# Tuning a minibinder against an EFG domain-containing protein

The surface this binder covers is built mostly from strands and loops, with positively charged side chains lying among nonpolar ones. It belongs to an elongation factor EFG domain-containing protein from Betaproteobacteria.

Target sequence: MYYQYPLKTMVRSRSAASQLQFARRAKVALADSDELLARPGTAGLALFAANESALDPPARILRELYGDFVELRPPVVRVIPGEPAQEPVMNVRVVSRKEHAAAILAEVRRRGARVDEECIRGRTYLLRAEAPLALLLGLPAALDRLTGGGADSAIRLARYAPLPQGDGPEAA

Starting binder, 76 residues: MKKLTKEELKEYKGFSEEELEIMAKMLEIAEPIEKVFAFRVENPGPASPELDKLLEKLDEIYEDIKDVIEDILDAQ

Structure prediction before any mutation:
């Protein structure tokens, strides 16, 4: 599917005379990943990611290499254009110790996710949910804060679905 | 990316006539690409690997158009 990377961020150099030359060099420094596609272009290096967490390793590498001269723009959610446009809907899986279950459930529900399953097996809490990617940005960081680093989350593309009516003129 | 019309583009100052014409032509190219994607969403079917590859190239072109236009407008 040509929309398997629902997140995009642009990487630019504050100091480069040619963004294309910067982007080509920056791409060579990045490791291959099934969850990341890096494309150099005249506007900079476009990073297409399967989820928000997939952007962390390339961001770290590029900041180590280029310091303050590299700019990573905030990620944007890609939509399939149309009337209505189609937005990515993600499956969310959270695994943590059971002591965090209430906080995790509350945060996931606060974002408007549909909870499909929750269970406790021994000391382990498992939550499965579904939500538009736009509502899940920042979720891994929020879970880290809520649990003191005690939650693992996986967010994966499930499908594209129509955007609700009344959205603004720009989808990304 | 904010959807930008040809009329809105003409209101930006500091571009040469040639630059405005190129940007307008790029927006014209983007429109049929959007229609292909909309049609494919409404009419999913078994696609050959060749068709899938062409759709991936169209996605790349569409994203490049958006990136270039946004970059030019950000420089204003």
């Amino acid at each position: 599917m040509y929309y398997q990377y629902p997140l995009k961020t642009m990487v630019r150099s504050r100091s480069a005379a040619s963004q294309l030359q910067f982007a080509r060099r920056a791409k060579v420094a990045l490791a291959d990943s099934d969850e990341l596609l890096a494309r150099p272009g005249t506007a900079g290096l476009a990073l297409f990611a399967a989820n928000e967490s997939a952007l962390d390793p390339p961001a770290r590498i590029l900041r180590e290499l280029y310091g303050d001269f590299v700019e990573l723009r905030p990620p944007v959610v890609r939509v399939i254009p149309g009337e209505p446009a189609q937005e990515p809907v993600m499956n969310v899986r959270v695994v943590s110790r059971k002591e965090h279950a209430a906080a995790i459930l509350a945060e996931v529900r606060r974002r408007g996710a549909r909870v499909d399953e929750e269970c406790i097996r021994g000391r382990t809490y498992l939550l499965r949910a579904e939500a538009p990617l736009a509502l899940l940005l920042g979720l891994p960081a929020a879970l880290d804060r809520l649990t003191g680093g005690g939650a693992d989350s996986a967010i994966r593309l499930a499908r594209y679905a129509p955007l609700p009516q009344g959205d603004g003129p720009e989808a990304a | 990316m904010k959807k930008l019309t040809k009329e809105e583009l003409k209101e930006y100052k500091g571009f040469s006539e040639e630059e405005l014409e190129i940007m307008a032509k790029m927006l014209e190219i983007a429109e049929p690409i959007e229609k292909v994607f909309a049609f494919r969403v409404e009419n999913p079917g078994p696609a050959s690997p060749e068709l899938d590859k062409l759709l991936e190239k169209l996605d790349e072109i569409y994203e490049d158009i958006k990136d270039v236009i946004e970059d030019i407008l950000d420089a204003q």

All structures and binding changes here come from computation, not measurement.

The binder meets the target with its second and third helices. Helix 2 lies against target Y2, I80 and P81, while helix 3 offers acidic side chains to target K8, R12, R39 and R78. Each trial modifies the best design so far, called the parent.

## Trial 1: R40L

R40L likely makes the binder looser than its parent. Binder R40, on helix 2, only grazes target Y2, yet with leucine there the binder cannot be placed reliably on the target. So faint a contact does not explain the loss. The parent stays.

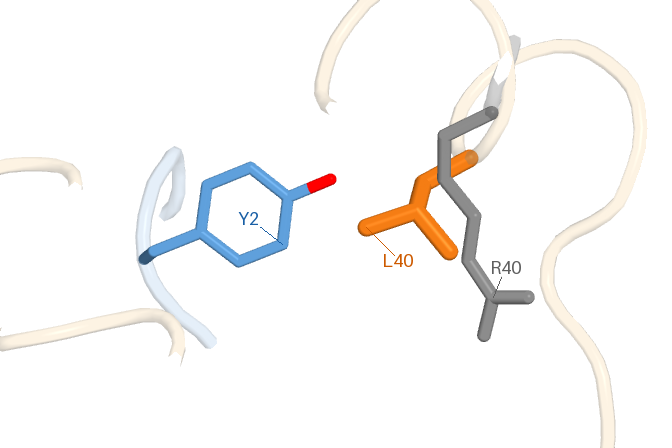
R40L beside target Y2, with the old side chain in gray, the new one in orange and the target in blue. Only one of the repeated predictions is pictured each time, with dashes for its possible hydrogen bonds; the text follows the consensus of the predictions, so the two can differ.

## Trial 2: F37I/E60F/V68T

Put simply, F37I/E60F/V68T is predicted to make the binder stick more tightly. On helix 2, I37 keeps the contacts with target Y2 and P81 and adds Y3. On helix 3, F60 extends from target R39 to L37 and F48, and the hydroxyl of T68 hydrogen-bonds to target T42, which valine only brushes.

The added packing and hydrogen bond plausibly outweigh lost salt bridges to target R39 and R73, though no single substitution can take the credit. All three are carried forward.

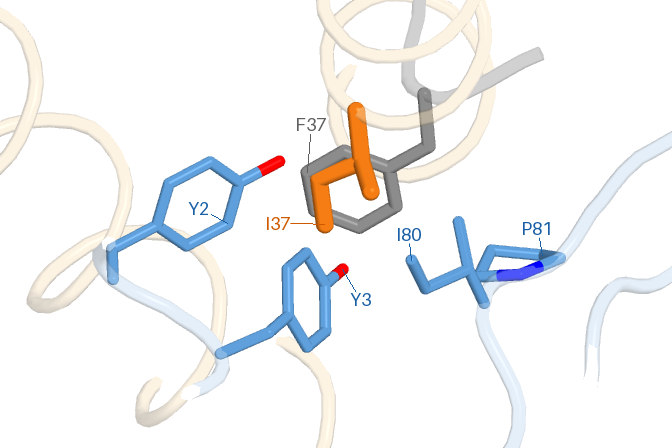
F37I with target Y2, Y3, I80 and P81.

## Trial 3: E56I/D67E

In a word, the prediction for E56I/D67E is worse, and by a wide margin. In the parent's helix 3, E56 rests against target Y2 and D67 forms a salt bridge with target K8. One substitution removes a charge and the other lengthens an acidic side chain, but the variant has no dependable bound structure to show which matters. Neither is kept.

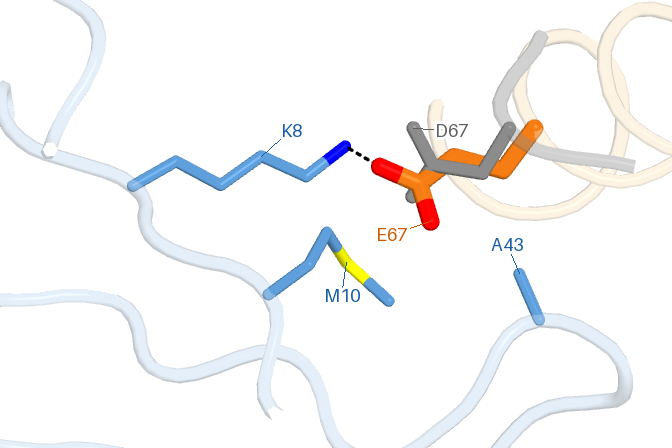
D67E with target K8, M10 and A43.

## Trial 4: E34Q/E42K/T68L

E34Q/E42K/T68L is expected to give a looser binder than the parent. On helix 2, Q34 lies against target P81 as glutamate does, and K42 gains only a glancing contact with target E83. Leucine at binder position 68 has no hydroxyl and loses the hydrogen bond to target T42. That may contribute, although binder D64 regains its salt bridge to target R39. The parent stays.

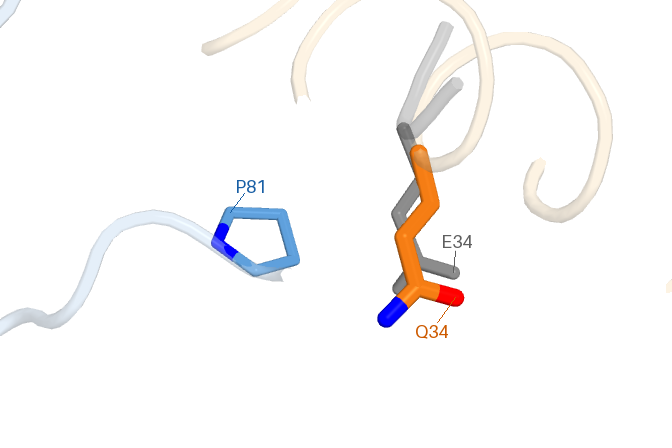
E34Q beside target P81.

## Trial 5: R40N/L55Q/E63Y

R40N/L55Q/E63Y makes the modelled binder stick far less tightly. In the parent, E63 on helix 3 bridges target K8 and R78 while lying against F48, and both R40 and L55 sit near target Y2. The variant finds no convincing placement. Tyrosine cannot supply the charge that pairs with two basic residues, which makes E63Y a reasonable suspect, but its companions may also hurt. All three are dropped.

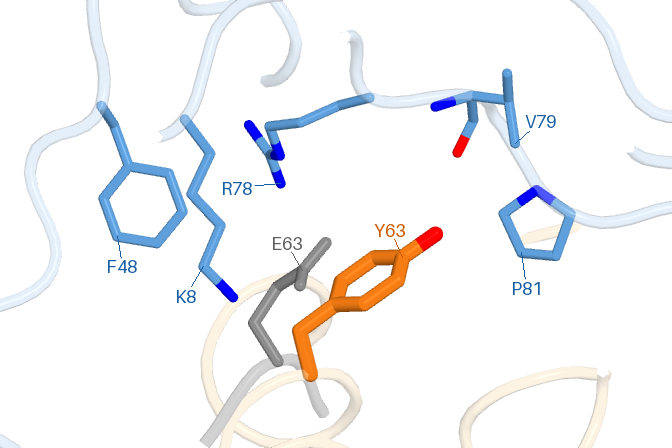
E63Y, laid onto the parent's pose, with target K8, F48, R78, V79 and P81.

## Trial 6: E63Q/T68Q

The computed verdict on E63Q/T68Q is worse. Binder Q68 still hydrogen-bonds to target T42. Binder Q63 stays against target F48, but trades the salt bridges to K8 and R78 for a hydrogen bond to K8. Glutamine has nearly the shape of glutamate without its charge, so the result suggests that charge matters at position 63, though the longer side chain at 68 could share the blame. The parent stays.

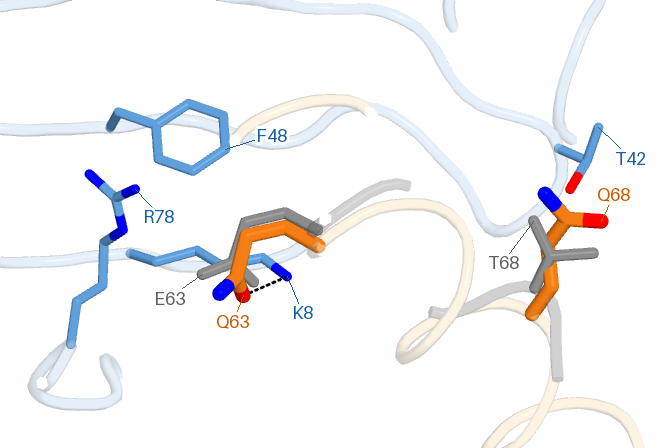
E63Q/T68Q with target K8, T42, F48 and R78.

## Trial 7: V41F

V41F is predicted to make a tighter binder than the parent. Valine at this helix 2 position reaches only target I80, whereas phenylalanine also meets Y3, Q86 and Y160. The larger ring appears to cover a partly aromatic patch that valine leaves open. Binder F60 also shifts from target L37 to P40. As the only substitution, V41F earns the credit and joins the parent.

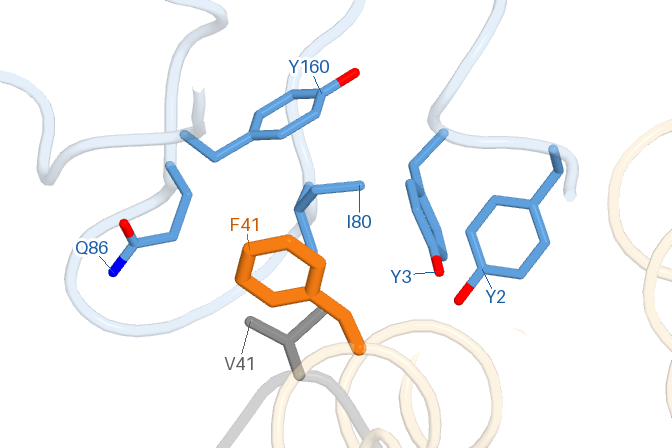
V41F with target Y2, Y3, I80, Q86 and Y160.

## Trial 8: D67G

Put simply, D67G is expected to leave the binder sticking about as before. Glycine gives up the salt bridge from helix 3 to target K8 and scarcely reaches A43, while binder E63 gains a backbone hydrogen bond with K8. The bridge from position 67 seems dispensable, perhaps because E63 also engages that lysine. With no clear gain, the parent keeps D67.

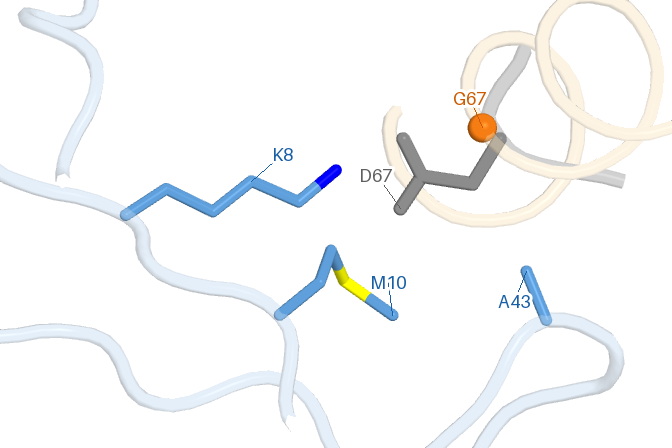
D67G with target K8, M10 and A43.

## Trial 9: D59E/D71F

In a word, D59E/D71F is predicted to be better. Both positions lie on helix 3, and both give up a salt bridge. The longer E59 leaves target R78 and hydrogen-bonds to the backbone of Y2, still resting against that residue. F71 replaces the charge pairing with target R12 by lying across R12, Q19 and A43.

Arginine offers a flat head and a nonpolar stem, so a ring can be a good partner for it. That may help here, though the two effects cannot be separated. Both substitutions are carried forward.

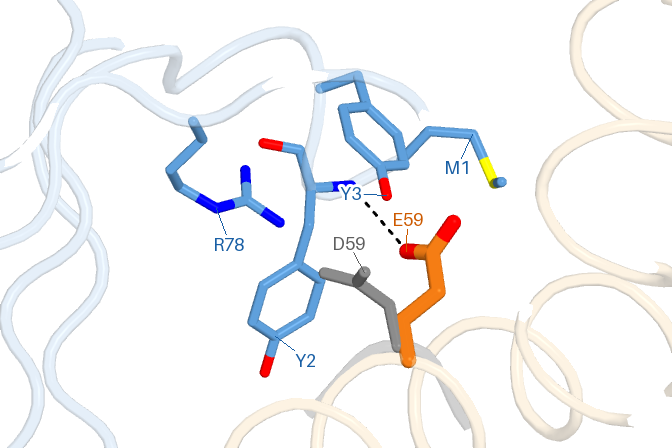
D59E with target M1, Y2, Y3 and R78.

## Trial 10: K2V/E42K/Y62R

K2V/E42K/Y62R likely tightens the modelled binding relative to the parent. Binder position 2, in a loop, loses a faint contact with target E170. On helix 2, position 42 loses a hydrogen bond to target Q86, and on helix 3, R62 skims target P81 just as tyrosine does. These contacts do not explain the gain. The variant becomes the parent.

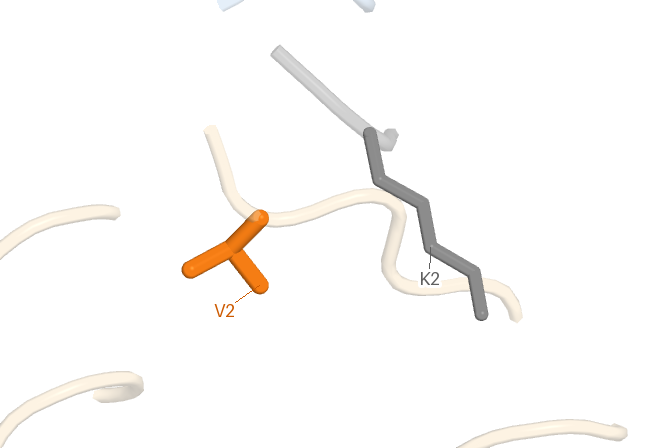
K2V, with the old binder laid onto the new pose.

## Trial 11: K25L/K57E/A75S

With K25L/K57E/A75S, the binder is predicted to hold on much as before. Positions 25 on helix 2 and 75 on helix 3 make no lasting target contact in either form. Reversing the charge at 57 on helix 3 creates a salt bridge to target R39, but such pairs can add little when they must compete with water. The parent stays.

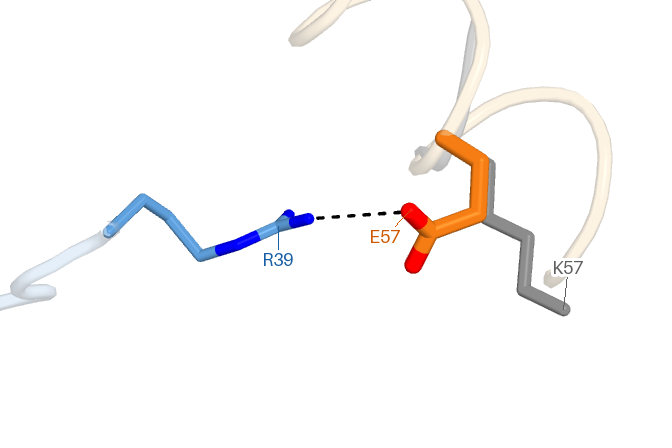
K57E beside target R39.

## Trial 12: F60Q/R62L/D67N

Summed up briefly, the prediction for F60Q/R62L/D67N is far worse. The parent's F60 covers target R39, P40, G41 and F48, its R62 grazes P81, and its D67 pairs with K8 and touches M10. No reliable complex emerges for the variant. Since position 67 tolerates glycine in an earlier parent and 62 is peripheral, losing the ring at 60 is the likeliest cause. None is kept.

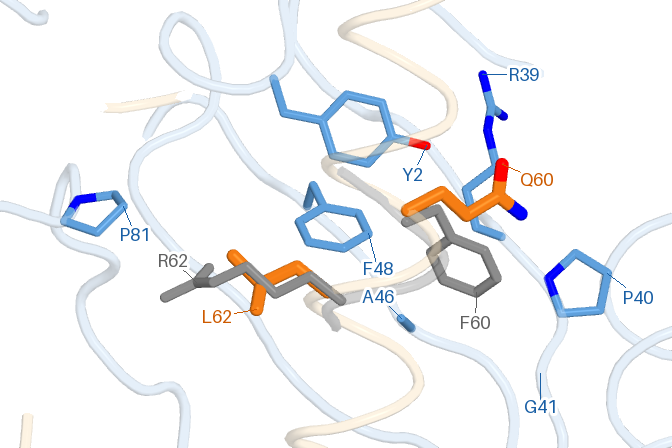
F60Q/R62L with target residues including R39, P40, G41, F48 and P81.

## Trial 13: D64Q/K66M/F71G

D64Q/K66M/F71G is expected to make a much looser binder. On helix 3, D64 lies against target G41 and hydrogen-bonds to both the backbone and side chain of T42, whereas Q64 bonds to the backbone of P40 instead. G71 loses all the ring's packing against target R12, Q19 and A43. Position 66 has no stable contact either way.

Binder F60 also slips off target P40 and G41, so the damage is probably spread along the helix. The parent stays.

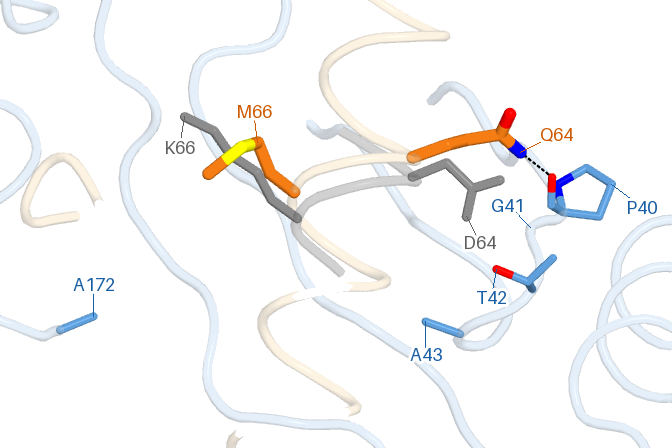
D64Q/K66M with target P40, G41, T42, A43 and A172.

## Trial 14: I37V/F41L/E56Q

Put simply, I37V/F41L/E56Q makes the modelled binder stick far less tightly. V37 keeps target P81 and adds Y3, but L41 holds only target I80, losing Q86 and Y160. Q56 keeps target Y2 and loses target M1. Leucine's short reach resembles that of the original valine, which supports a need for the ring at 41, although the other substitutions may contribute. All three are dropped.

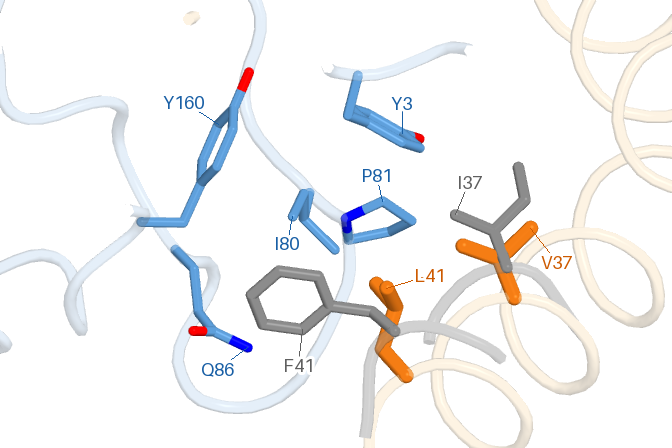
I37V/F41L with target Y3, I80, P81, Q86 and Y160.

## Trial 15: E34D

The word for E34D, as computed, is neutral. The shorter acid on helix 2 still rests against target P81, suggesting that this contact does not depend on exact side-chain length. Binder E56 loses touch with target M1 at no evident cost. The parent keeps E34.

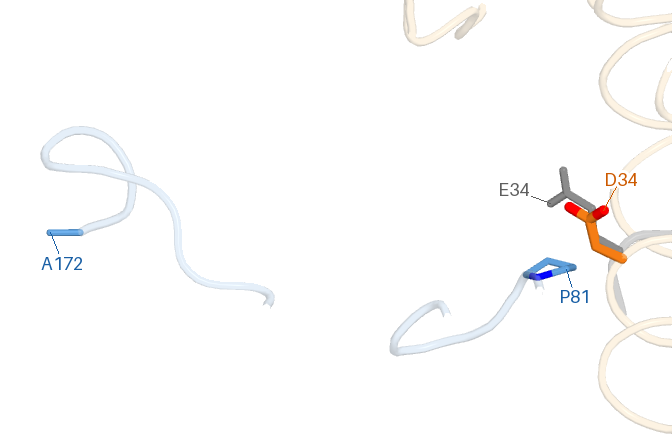
E34D with target P81 and A172.

## Trial 16: K66W/D67Q/F71Q

K66W/D67Q/F71Q is predicted to loosen binding greatly. It places a bulky ring at a position with no regular target contact, removes the charge facing target K8, and replaces the ring lying on target R12, Q19 and A43. The variant's placement is too uncertain to read contacts from. Loss of F71 is shared with trial 13 and may explain both results, but neither isolates it. The parent stays.

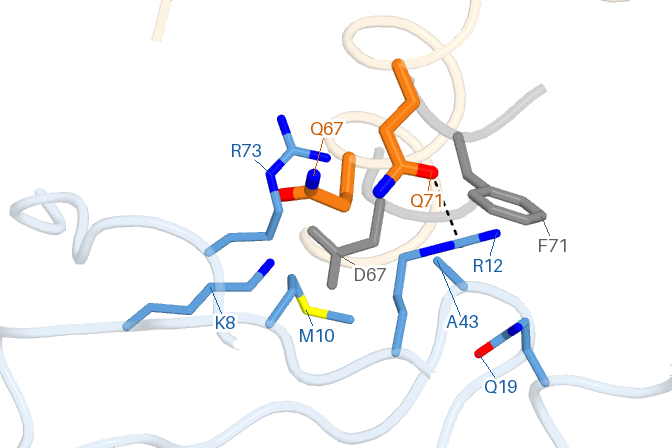
D67Q/F71Q with target K8, M10, R12, Q19, A43 and R73.

## Trial 17: E56R

E56R is expected to make the binder stick less tightly. Glutamate lies against target M1 and Y2, whereas arginine makes no lasting contact, and binder F60 and D64 both draw away from target G41. A long, positive side chain may sit poorly near this basic surface and shift helix 3. The parent keeps E56.

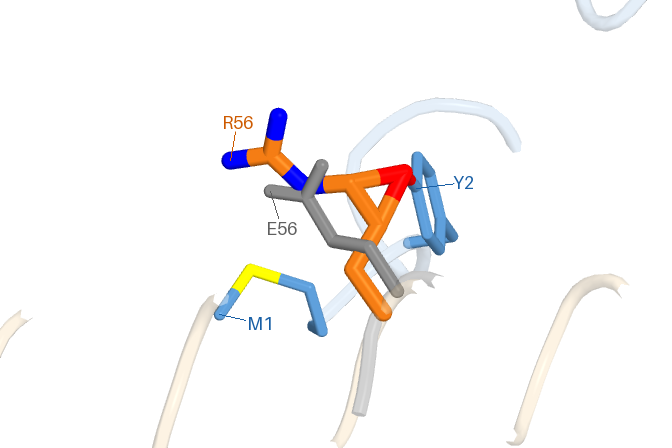
E56R with target M1 and Y2.

## Trial 18: Y12R

In a word, the prediction for Y12R is neutral. Binder position 12 lies in a loop, and neither tyrosine nor arginine engages the target, which probably explains why so large a chemical change matters so little. The parent stays.

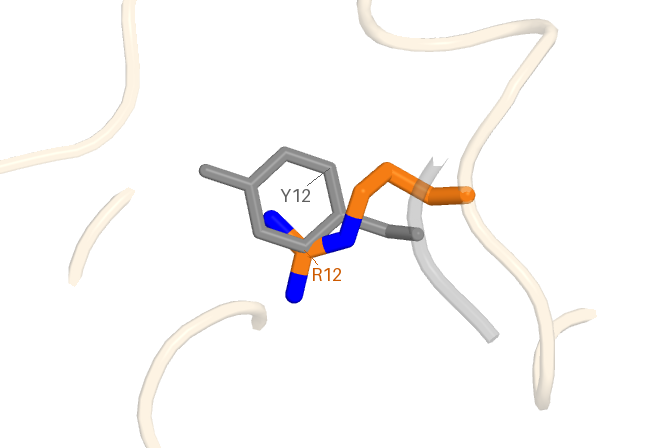
Y12R on the binder, with no target residue near enough to draw.

## The resulting design

The best design is the one made in trial 10, carrying K2V/F37I/V41F/E42K/D59E/E60F/Y62R/V68T/D71F. It is predicted to bind far better than the starting binder, and its interface is modelled with confidence.

Final sequence: MVKLTKEELKEYKGFSEEELEIMAKMLEIAEPIEKVIAFRFKNPGPASPELDKLLEKLEFIREDIKDTIEFILDAQ

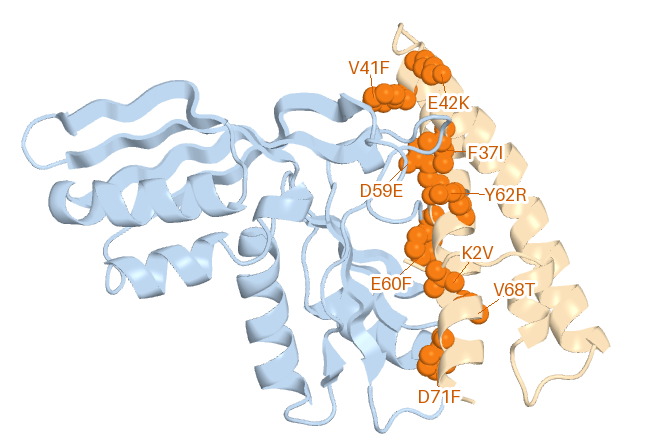
The final complex, with the target in pale blue, the binder in pale orange and side chains that differ from the start as orange spheres.

## What this target wants from a binder

The predictions favor aromatic rings at three binder positions: F41 against target I80, Q86 and Y160, F60 across target R39, P40, G41 and F48, and F71 on target R12, Q19 and A43. Only F41 is tested alone. The case for the others rests on combined substitutions that gain when the ring arrives and lose heavily when it leaves.

Around these rings, they favor glutamate at 63 to pair with target K8 and R78, glutamates at 56 and 59 against target Y2, and the short hydrogen-bonding side chains D64 and T68 at target T42. Binder I37 and an acid of either length at 34 cover target P81.

The predictions argue against shrinking the rings, neutralizing E63, putting arginine at 56 or, in the starting design, leucine at 40. They also give little reason to collect salt bridges for their own sake, since adding one at 57 or removing one at 67 leaves computed binding about the same.